# Mutating a nanobody against MutH

The target was the DNA mismatch repair protein MutH from Gammaproteobacteria.

Target sequence: MQPPDTAPATPEELLARSYRIAGLSLGELAELAHVAIPENLQRHKGWPGMLIEKWLGATAGSKPQQDFPELGVELKTIPIDGNFNPLETTYVCYAPLISKPGTTWQTSNVRNKLQQVLWVPLEGDRAIPLAQRRVATAFFWQPDAREDAILQKDWEELTEMIVLGEVEKITARLGQALHIRPKAASGNVLTDAFDADGQKIKTRPRGFYLRTSFTGAVLHRHFT

Starting nanobody, numbered sequentially rather than by an antibody scheme: DVQLVESGGGLVQPGGSLRLSCAASGFTLSRYATGWFRQAPGKEREFIGAIESYGGSTYYEVSEKGRFTISRDNSKNTLYLQMNSLRPEDTAVYYCAADLLGKFSGIGFYWGQGTLVTVSS

The predicted pose of the binder on its target:
């Protein structure tokens, strides 16, 4: 059993690939793929997602496009506990700190990244050694009308704060389902933004993330 | 208790057909993704295909598409695998599997005990 060399041609093929790896450990998948296992995730937070991308046939070297651009599918790994509760927020995309005129929820990168998702839950309990953590069965998700409305409201409110020069006032407590956090970047990279007086400032890059309460509802709705 | 029991295995000649059954107890099949795997001696377990919960959409490993058909009878809580045009390389133990995440068991699929299919002249 080896990682595929090609992207899946259909959503059905993608799902079948996810079923073949369900119940396998990250250690087994890494060994079969000839990938080194990091000692821990502190400096390798993206490693489990990268391993799963390899096994599902996400195209190598192509970021920041969708993981499966010909299918319009984004892959999201999500660490869970023994009750299938998510253990971490889920990164979606960078938050633009300088907005173009005319950007709407319908044209936003957040909506584009969330309109078709393959969720891949992973064991994430820290008591389980990394190599022994197992991959759960994957499932497709699209926001329903209620979920989309919540995400839209959050996006509009957060984006309005950015437009008004209030990026430094945004805390992780703002937003019901979608929130903004500093995006950890290599080194001390800063990016441009504007303050409330319209003056150009430097600040840490920001990302949009989904709260665990939102992703928890997605998981439990799927499995109940 | 949760249980999956496969039946219908046996000896069949090349080119023949066979239908496997998987009776489920302790849970409702239609609420979970369920499917079939097989394992030949000395080989790793292979995915054959699955049927999704509720909507009943089916997915097959590409090489098996057209020869094998998965179906479900909700009134009997039973999953089926219809196998046609059988070949000697189809000889394996066939396993019923269910994705019981969140309700009854751990990660991945819950497995039945398997039923042996032998394709030989």
């Amino acid at each position: 059993m080896q990682p595929p060399d090609t992207a899946p041609a259909t959503p059905e093929e993608l799902l079948a690939r996810s079923y073949r790896i369900a119940g396998l450990s990250l250690g087994e998948l890494a060994e079969l793929a000839h990938v080194a296992i990091p000692e821990n995730l502190q400096r390798h937070k993206g490693w489990p997602g990268m391993l799963i991308e390899k096994w599902l046939g996400a195209t190598a070297g192509s970021k920041p496009q969708q993981d499966f651009p010909e299918l319009g599918v984004e892959l999201k790994t999500i660490p869970i506990d023994g009750n299938f509760n998510p253990l971490e927020t889920t990164y979606v995309c960078y938050a633009p700190l300088i907005s173009k005129p005319g950007t709407t929820w319908q044209t936003s990168n957040v909506r584009n990244k969330l309109q078709q998702v393959l969720w891949v839950p992973l064991e994430g309990d820290r008591a389980i050694p990394l190599a022994q953590r197992r991959v759960a069965t994957a499932f497709f998700w699209q926001p329903d009308a209620r979920e989309d409305a919540i995400l839209q409201k959050d996006w509009e409110e957060l984006t309005e704060m950015i437009v008004l020069g209030e990026v430094e006032k945004i805390t992780a407590r703002l937003g019901q389902a979608l929130h903004i956090r500093p995006k950890a970047a290599s080194g001390n990279v800063l990016t441009d933004a504007f303050d409330a007086d319209g003056q150009k400032i430097k600040t840490r890059p920001r990302g949009f993330y989904l709260r665990t309460s939102f992703t928890g509802a997605v998981l439990h709705r799927h499995f109940t | 208790d949760v249980q999956l029991v496969e039946s219908g295995g046996g000896l069949v000649q090349p080119g023949g057909s066979l239908r496997l059954s998987c009776a489920a107890s302790g849970f409702t099949l239609s609420r979970y993704a369920t499917g079939w795997f097989r394992q030949a001696p000395g080989k790793e377990r292979e995915f054959i295909g699955a049927i999704e919960s509720y909507g009943g959409s089916t997915y097959y490993e590409v090489s098996e598409k057209g020869r094998f058909t998965i179906s479900r009878d909700n009134s009997k809580n039973t999953l089926y695998l219809q196998m046609n045009s059988l070949r000697p390389e189809d000889t394996a133990v066939y396993y019923c599997a269910a994705d019981l995440l969140g309700k009854f068991s751990g990660i991945g699929f819950y497995w039945g005990q398997g039923t042996l299919v032998t394709v030989s002249s």

Nothing was measured at the bench; all structures and effects on binding are a model's predictions.

## Step 1: A50G and K103S

Together, A50G in CDR2 and K103S in CDR3 were predicted to strongly disfavor binding, so the starting nanobody remained the reference. Ala50 had rested against MutH Tyr19, while Lys103 only grazed the target's Phe223 and Thr224. The variant could not be placed reliably. Losing the methyl group against Tyr19 may have mattered, but neither mutation was tried alone.

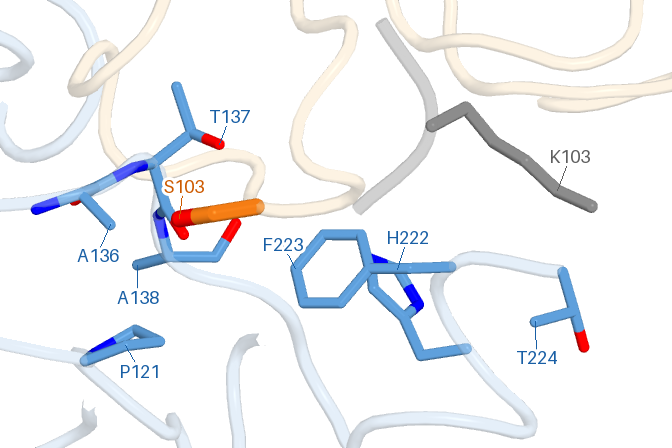
K103S overlaid on the reference pose near MutH Phe223 and Thr224, with the old side chain gray, the new one orange and target residues blue. These views use one predicted model apiece and draw its polar contacts as dashes; only those that persist from model to model count as bonds in the text.

## Step 2: A33T

A33T in CDR1 gave a better predicted binder, which became the reference. Alanine and threonine both just brushed MutH Tyr19, so the contacts did not explain the gain.

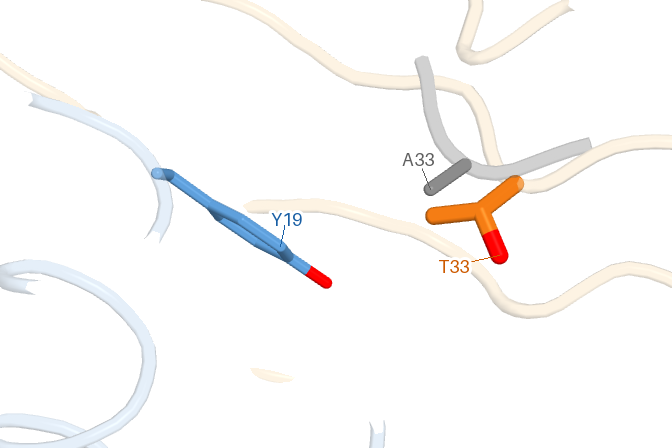
A33T beside MutH Tyr19.

## Step 3: L101F

The computed consequence of L101F in CDR3 was a large loss, and it was dropped. Leucine had packed against MutH Phe223, whereas the phenylalanine variant had no dependable binding mode. The rigid ring may have been too bulky for the site.

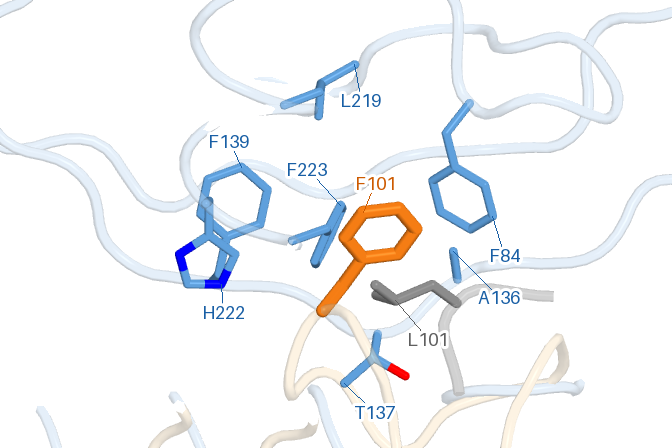
L101F overlaid on the reference pose near MutH Phe84, His222 and Phe223.

## Step 4: Y59R

After Y59R in CDR2, the nanobody was expected to bind far more loosely, and the reference stood. Tyr59 had lain against Glu12 and Leu15 on a MutH helix. Arginine could in principle pair with that glutamate, yet no convincing complex emerged, perhaps because a charge was poorly suited to covering the leucine.

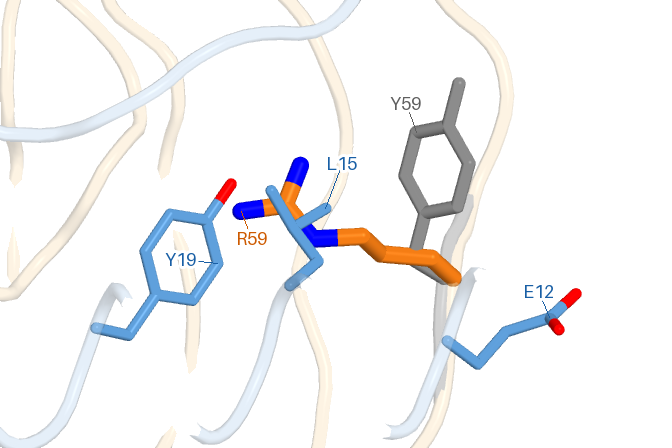
Y59R overlaid on the reference pose near MutH Glu12, Leu15 and Tyr19.

## Step 5: L101S

L101S helped predicted binding and joined A33T in the reference. Leucine had contacted MutH Phe223, and serine lay against both that ring and the target's Phe84. Taken with the phenylalanine result, this suggested that a small residue let CDR3 settle more comfortably against the two aromatics.

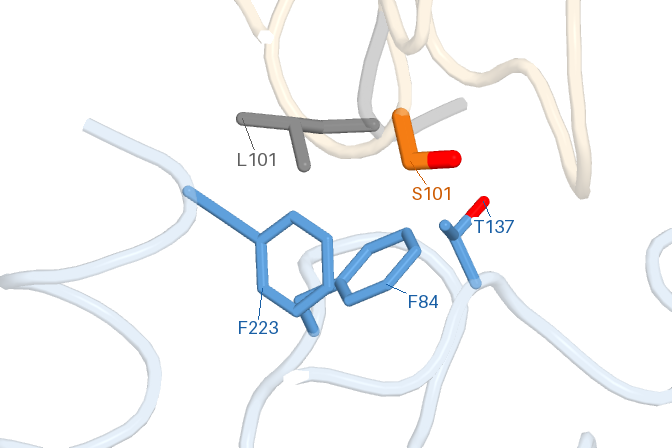
L101S with MutH Phe84, Thr137 and Phe223.

## Step 6: G102I

G102I in CDR3 disfavored binding in the model and was not kept. Glycine had scarcely reached MutH Phe84, while isoleucine leaned on the target's His220 and Phe223. The added packing evidently did not pay, possibly because a β-branched residue strained the loop.

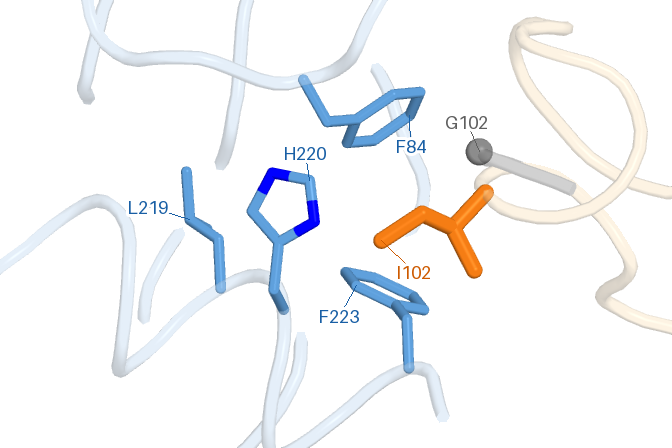
G102I with MutH Phe84, His220 and Phe223.

## Step 7: G102M

G102M gave a binder predicted to be on par with the reference, so glycine stayed. Methionine turned the marginal contact with MutH Phe84 into real packing and reached the target's Phe223, as did the nanobody's Asp99. There seemed to be room for a flexible, unbranched side chain, but no reward for filling it.

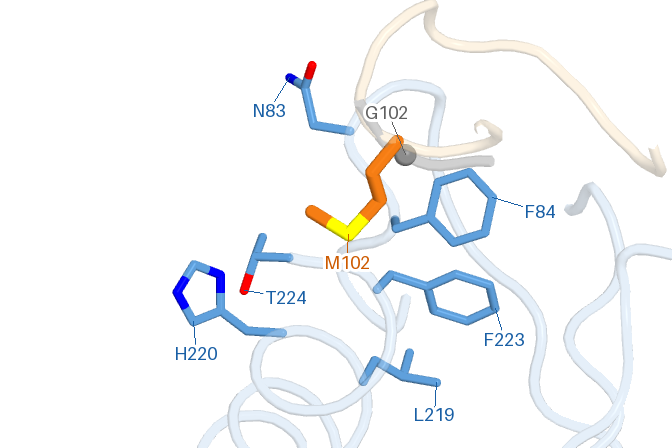
G102M with MutH Phe84, His220 and Phe223.

## Step 8: D99L and F109W

For D99L with F109W, both in CDR3, the computed result was a loss, and neither was retained. Leu99 still touched MutH Thr137 and reached its Tyr19, but gave up the aspartate's hydrogen bond to Thr137. Trp109 kept the phenylalanine's contacts with MutH Tyr19 and Ala22, lost Thr137, and hydrogen-bonded to the Tyr19 backbone.

Elsewhere on the nanobody, Ser101 gained a hydrogen bond to MutH Thr137 and Phe47 met MutH Arg20. These additions apparently did not offset the cost of the pair.

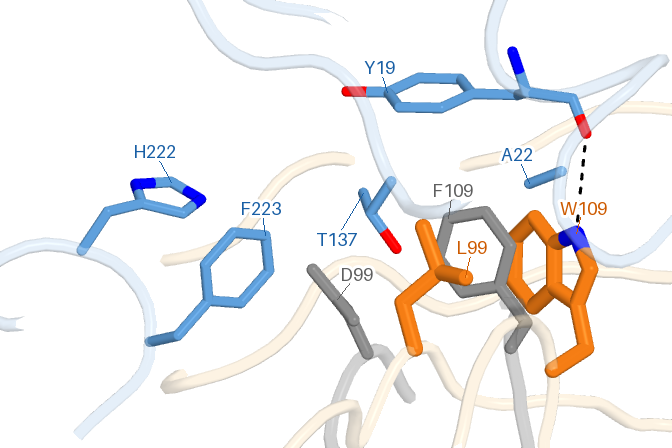
D99L and F109W with MutH Tyr19, Ala22 and Thr137.

## Step 9: T33V and Y59V

After T33V and Y59V, the nanobody was predicted to bind much more tightly, and this variant became the reference. Val33, with a methyl in place of the threonine hydroxyl, packed against MutH Tyr19 instead of skimming it. Val59 preserved the tyrosine's contacts with MutH Glu12 and Leu15.

The nanobody's Glu52 now also touched and hydrogen-bonded to MutH Tyr19, and Phe47 picked up the target's Arg20. Two compact hydrophobic residues may have seated the target helix more snugly, though their contributions could not be separated.

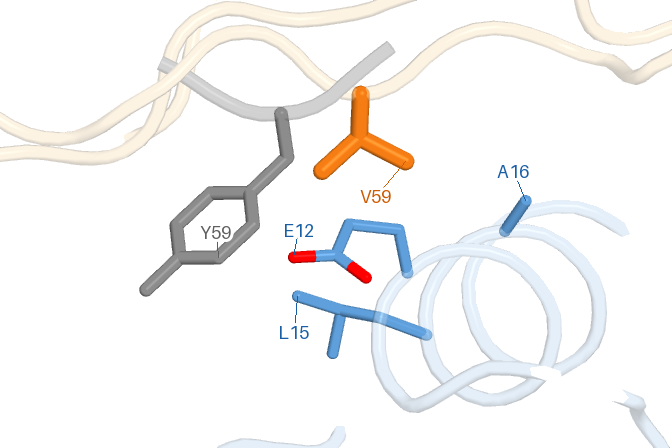
Y59V with MutH Glu12, Leu15 and Ala16.

## Step 10: S57K

S57K in CDR2 had a neutral influence on modelled binding and was left out. Serine had made no lasting contact, whereas lysine lay against MutH Glu12 and formed a salt bridge with it. Such surface pairs often barely repay the cost of desolvating the charges and ordering the side chain, which may have applied here.

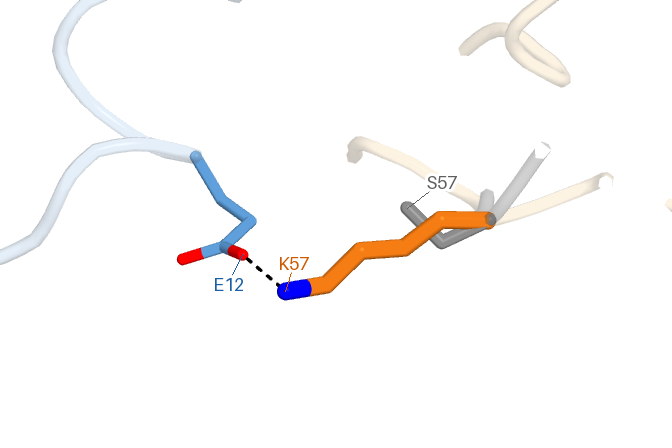
S57K beside MutH Glu12.

## Step 11: V33W and E52W

V33W in CDR1 with E52W in CDR2 made a far poorer predicted binder, and the reference held. Trp33 still packed against MutH Tyr19, but Trp52 hardly reached it and lost the glutamate's hydrogen bond. Framework Val62 also came away from MutH Glu13. Two indoles beside one tyrosine probably crowded this part of the interface.

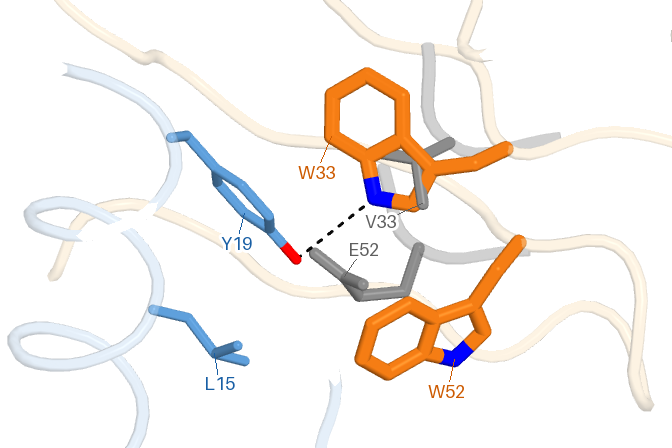
V33W and E52W with MutH Leu15 and Tyr19.

## Step 12: D99L

D99L on its own hurt predicted binding badly and was discarded. Leucine stayed in contact with MutH Thr137 but could not hydrogen-bond to it as aspartate had. With no second mutation involved, that missing bond was the likeliest cause.

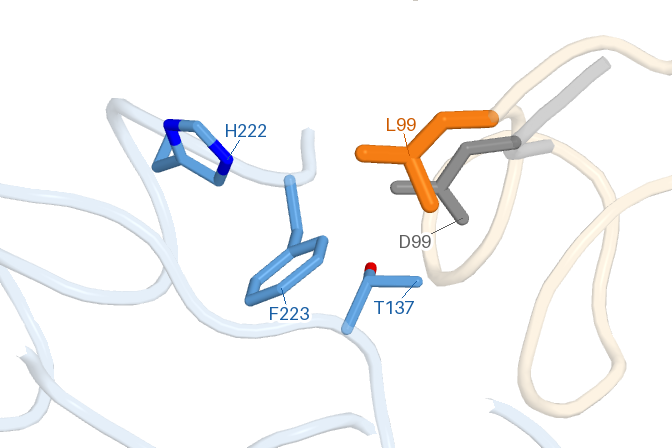
D99L with MutH Thr137, His222 and Phe223.

## Step 13: S101T and F109E

The modelled effect of S101T with F109E was a large loss, leaving the reference unchanged. Ser101 had sat against MutH Phe84 and Phe223, and Phe109 against the target's Tyr19 and Ala22, but the variant found no trustworthy placement. Putting a carboxylate on a largely nonpolar patch was a plausible cause, although the extra methyl at 101 could also have interfered.

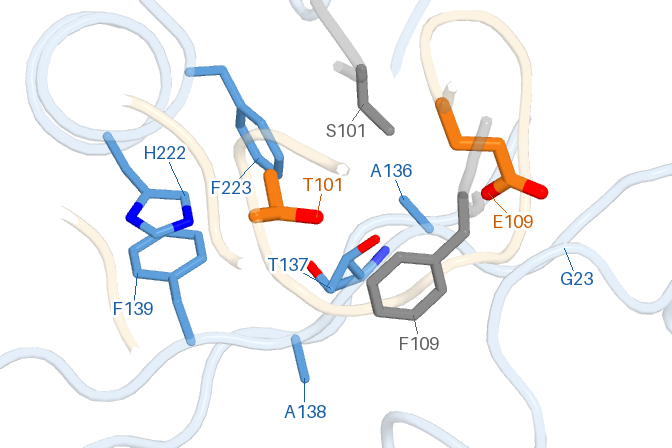
S101T and F109E overlaid on the reference pose near MutH Gly23, Thr137 and Phe223.

## Step 14: V59M and I107R

V59M in CDR2 and I107R in CDR3 strongly disfavored computed binding, and both were dropped. Val59 had covered MutH Glu12 and Leu15, while Ile107 had nestled among the target's Phe84, Glu123, Arg134 and Ala136. The variant's orientation was uncertain. Arginine may have been repelled by MutH Arg134, or the longer methionine may have fitted poorly.

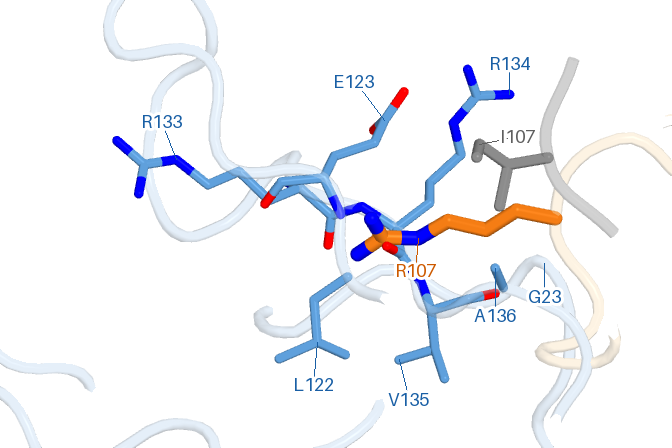
I107R overlaid on the reference pose near MutH Glu123, Arg134 and Ala136.

## Step 15: D99H and S101Y

With D99H and S101Y, the nanobody was expected to bind much more loosely, so neither went forward. His99 kept the hydrogen bond to MutH Thr137 and added its Phe223. Tyr101 retained the serine's partners, MutH Phe84 and Phe223, and added His222.

Meanwhile, framework Glu44 lost its hydrogen bond to the backbone of MutH Met1. Extra bulk in CDR3 may have tilted the nanobody, in keeping with the poor result for phenylalanine at 101.

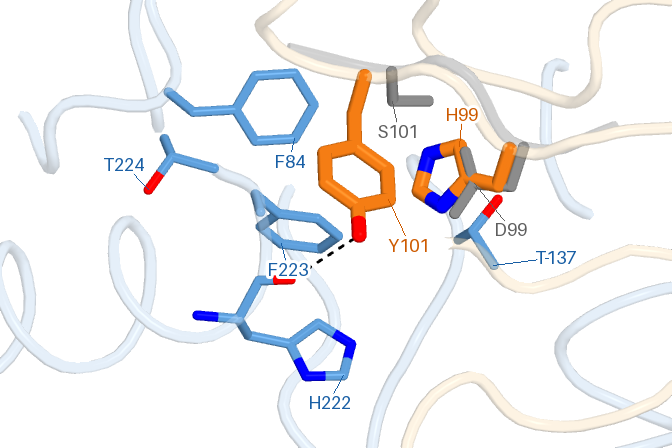
D99H and S101Y with MutH Phe84, Thr137, His222 and Phe223.

## Step 16: D99E

D99E left predicted binding essentially unchanged, and aspartate was kept. Glutamate maintained both the packing and the hydrogen bond with MutH Thr137, and framework Arg45 gained a hydrogen bond to the backbone of MutH Arg20. Set beside D99L, this suggested that the polar group mattered more than the exact chain length.

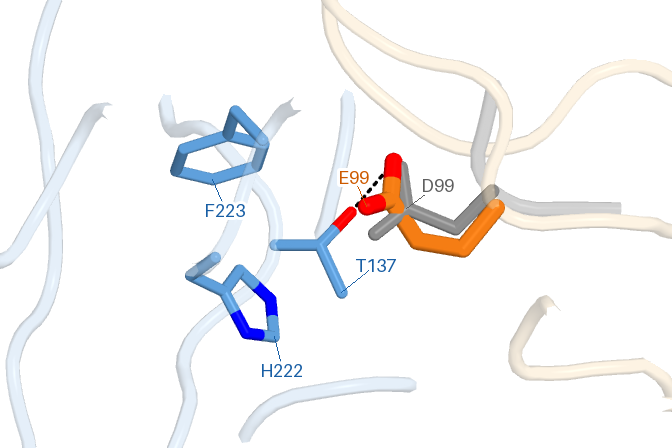
D99E with MutH Thr137, His222 and Phe223.

## Step 17: V33T and I107Y

V33T with I107Y was predicted to disfavor binding and was not adopted. Tyr107 kept all of the isoleucine's partners and also reached MutH Ile80. Thr33 remained against MutH Tyr19, but the nanobody's Glu52 lost both its packing and its hydrogen bond there. A looser grip on that tyrosine could explain the loss, though either mutation might have been responsible.

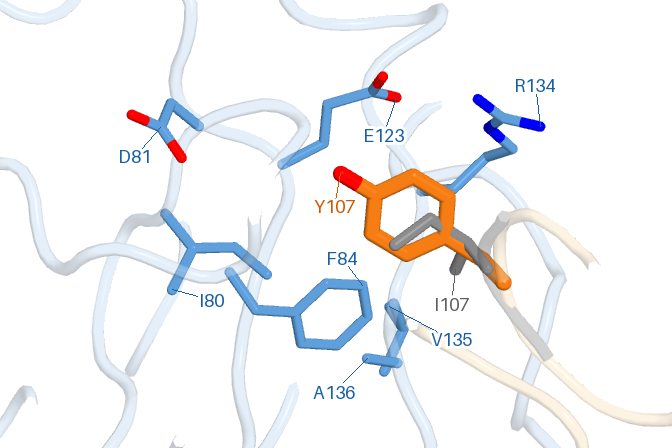
I107Y with MutH Ile80, Phe84, Glu123, Arg134 and Ala136.

## The design with A33V, Y59V and L101S

The best design overall came from step 9 and was predicted to bind far better than the start, with a confidently modelled interface.

Final sequence: DVQLVESGGGLVQPGGSLRLSCAASGFTLSRYVTGWFRQAPGKEREFIGAIESYGGSTVYEVSEKGRFTISRDNSKNTLYLQMNSLRPEDTAVYYCAADLSGKFSGIGFYWGQGTLVTVSS

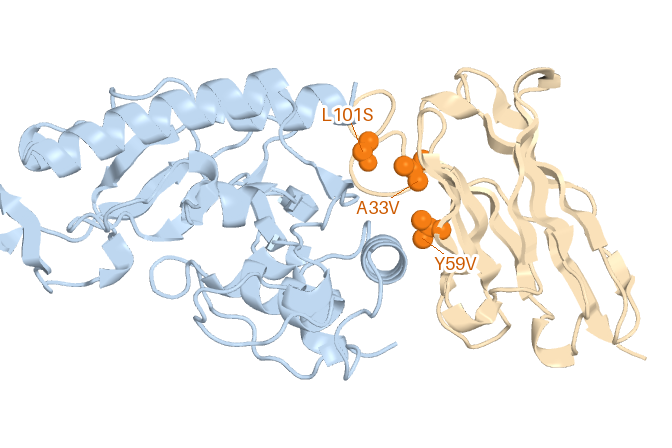
The final complex, with MutH pale blue, the nanobody pale orange and the A33V, Y59V and L101S side chains as orange spheres.

## What MutH wants from a binder

The predictions favored a close fit around MutH Tyr19, supplied by the nanobody's Val33, Phe47, Ala50 and Phe109, with a hydrogen bond from Glu52. Val59 covered the target's Glu12 and Leu15 along the same helix. The largest gain came from compact hydrophobic residues at 33 and 59 together. Framework Glu44 and Val62 added contacts with MutH Met1 and Glu13, but were never varied.

In CDR3, the predictions favored a carboxylate at 99 to hydrogen-bond with MutH Thr137, and a small serine at 101 against MutH Phe84 and Phe223. Position 102 accepted glycine or methionine. Hydrophobic Ile107 and Phe109 seemed worth keeping, although they were only changed alongside other mutations.

The single mutations to avoid, by prediction, were arginine at 59, leucine at 99, phenylalanine at 101 and isoleucine at 102. Paired mutations also argued, less directly, against tryptophans at 33 and 52 and charges at 107 or 109. Extra contacts alone were a poor guide, since several larger side chains touched more of MutH without improving predicted binding.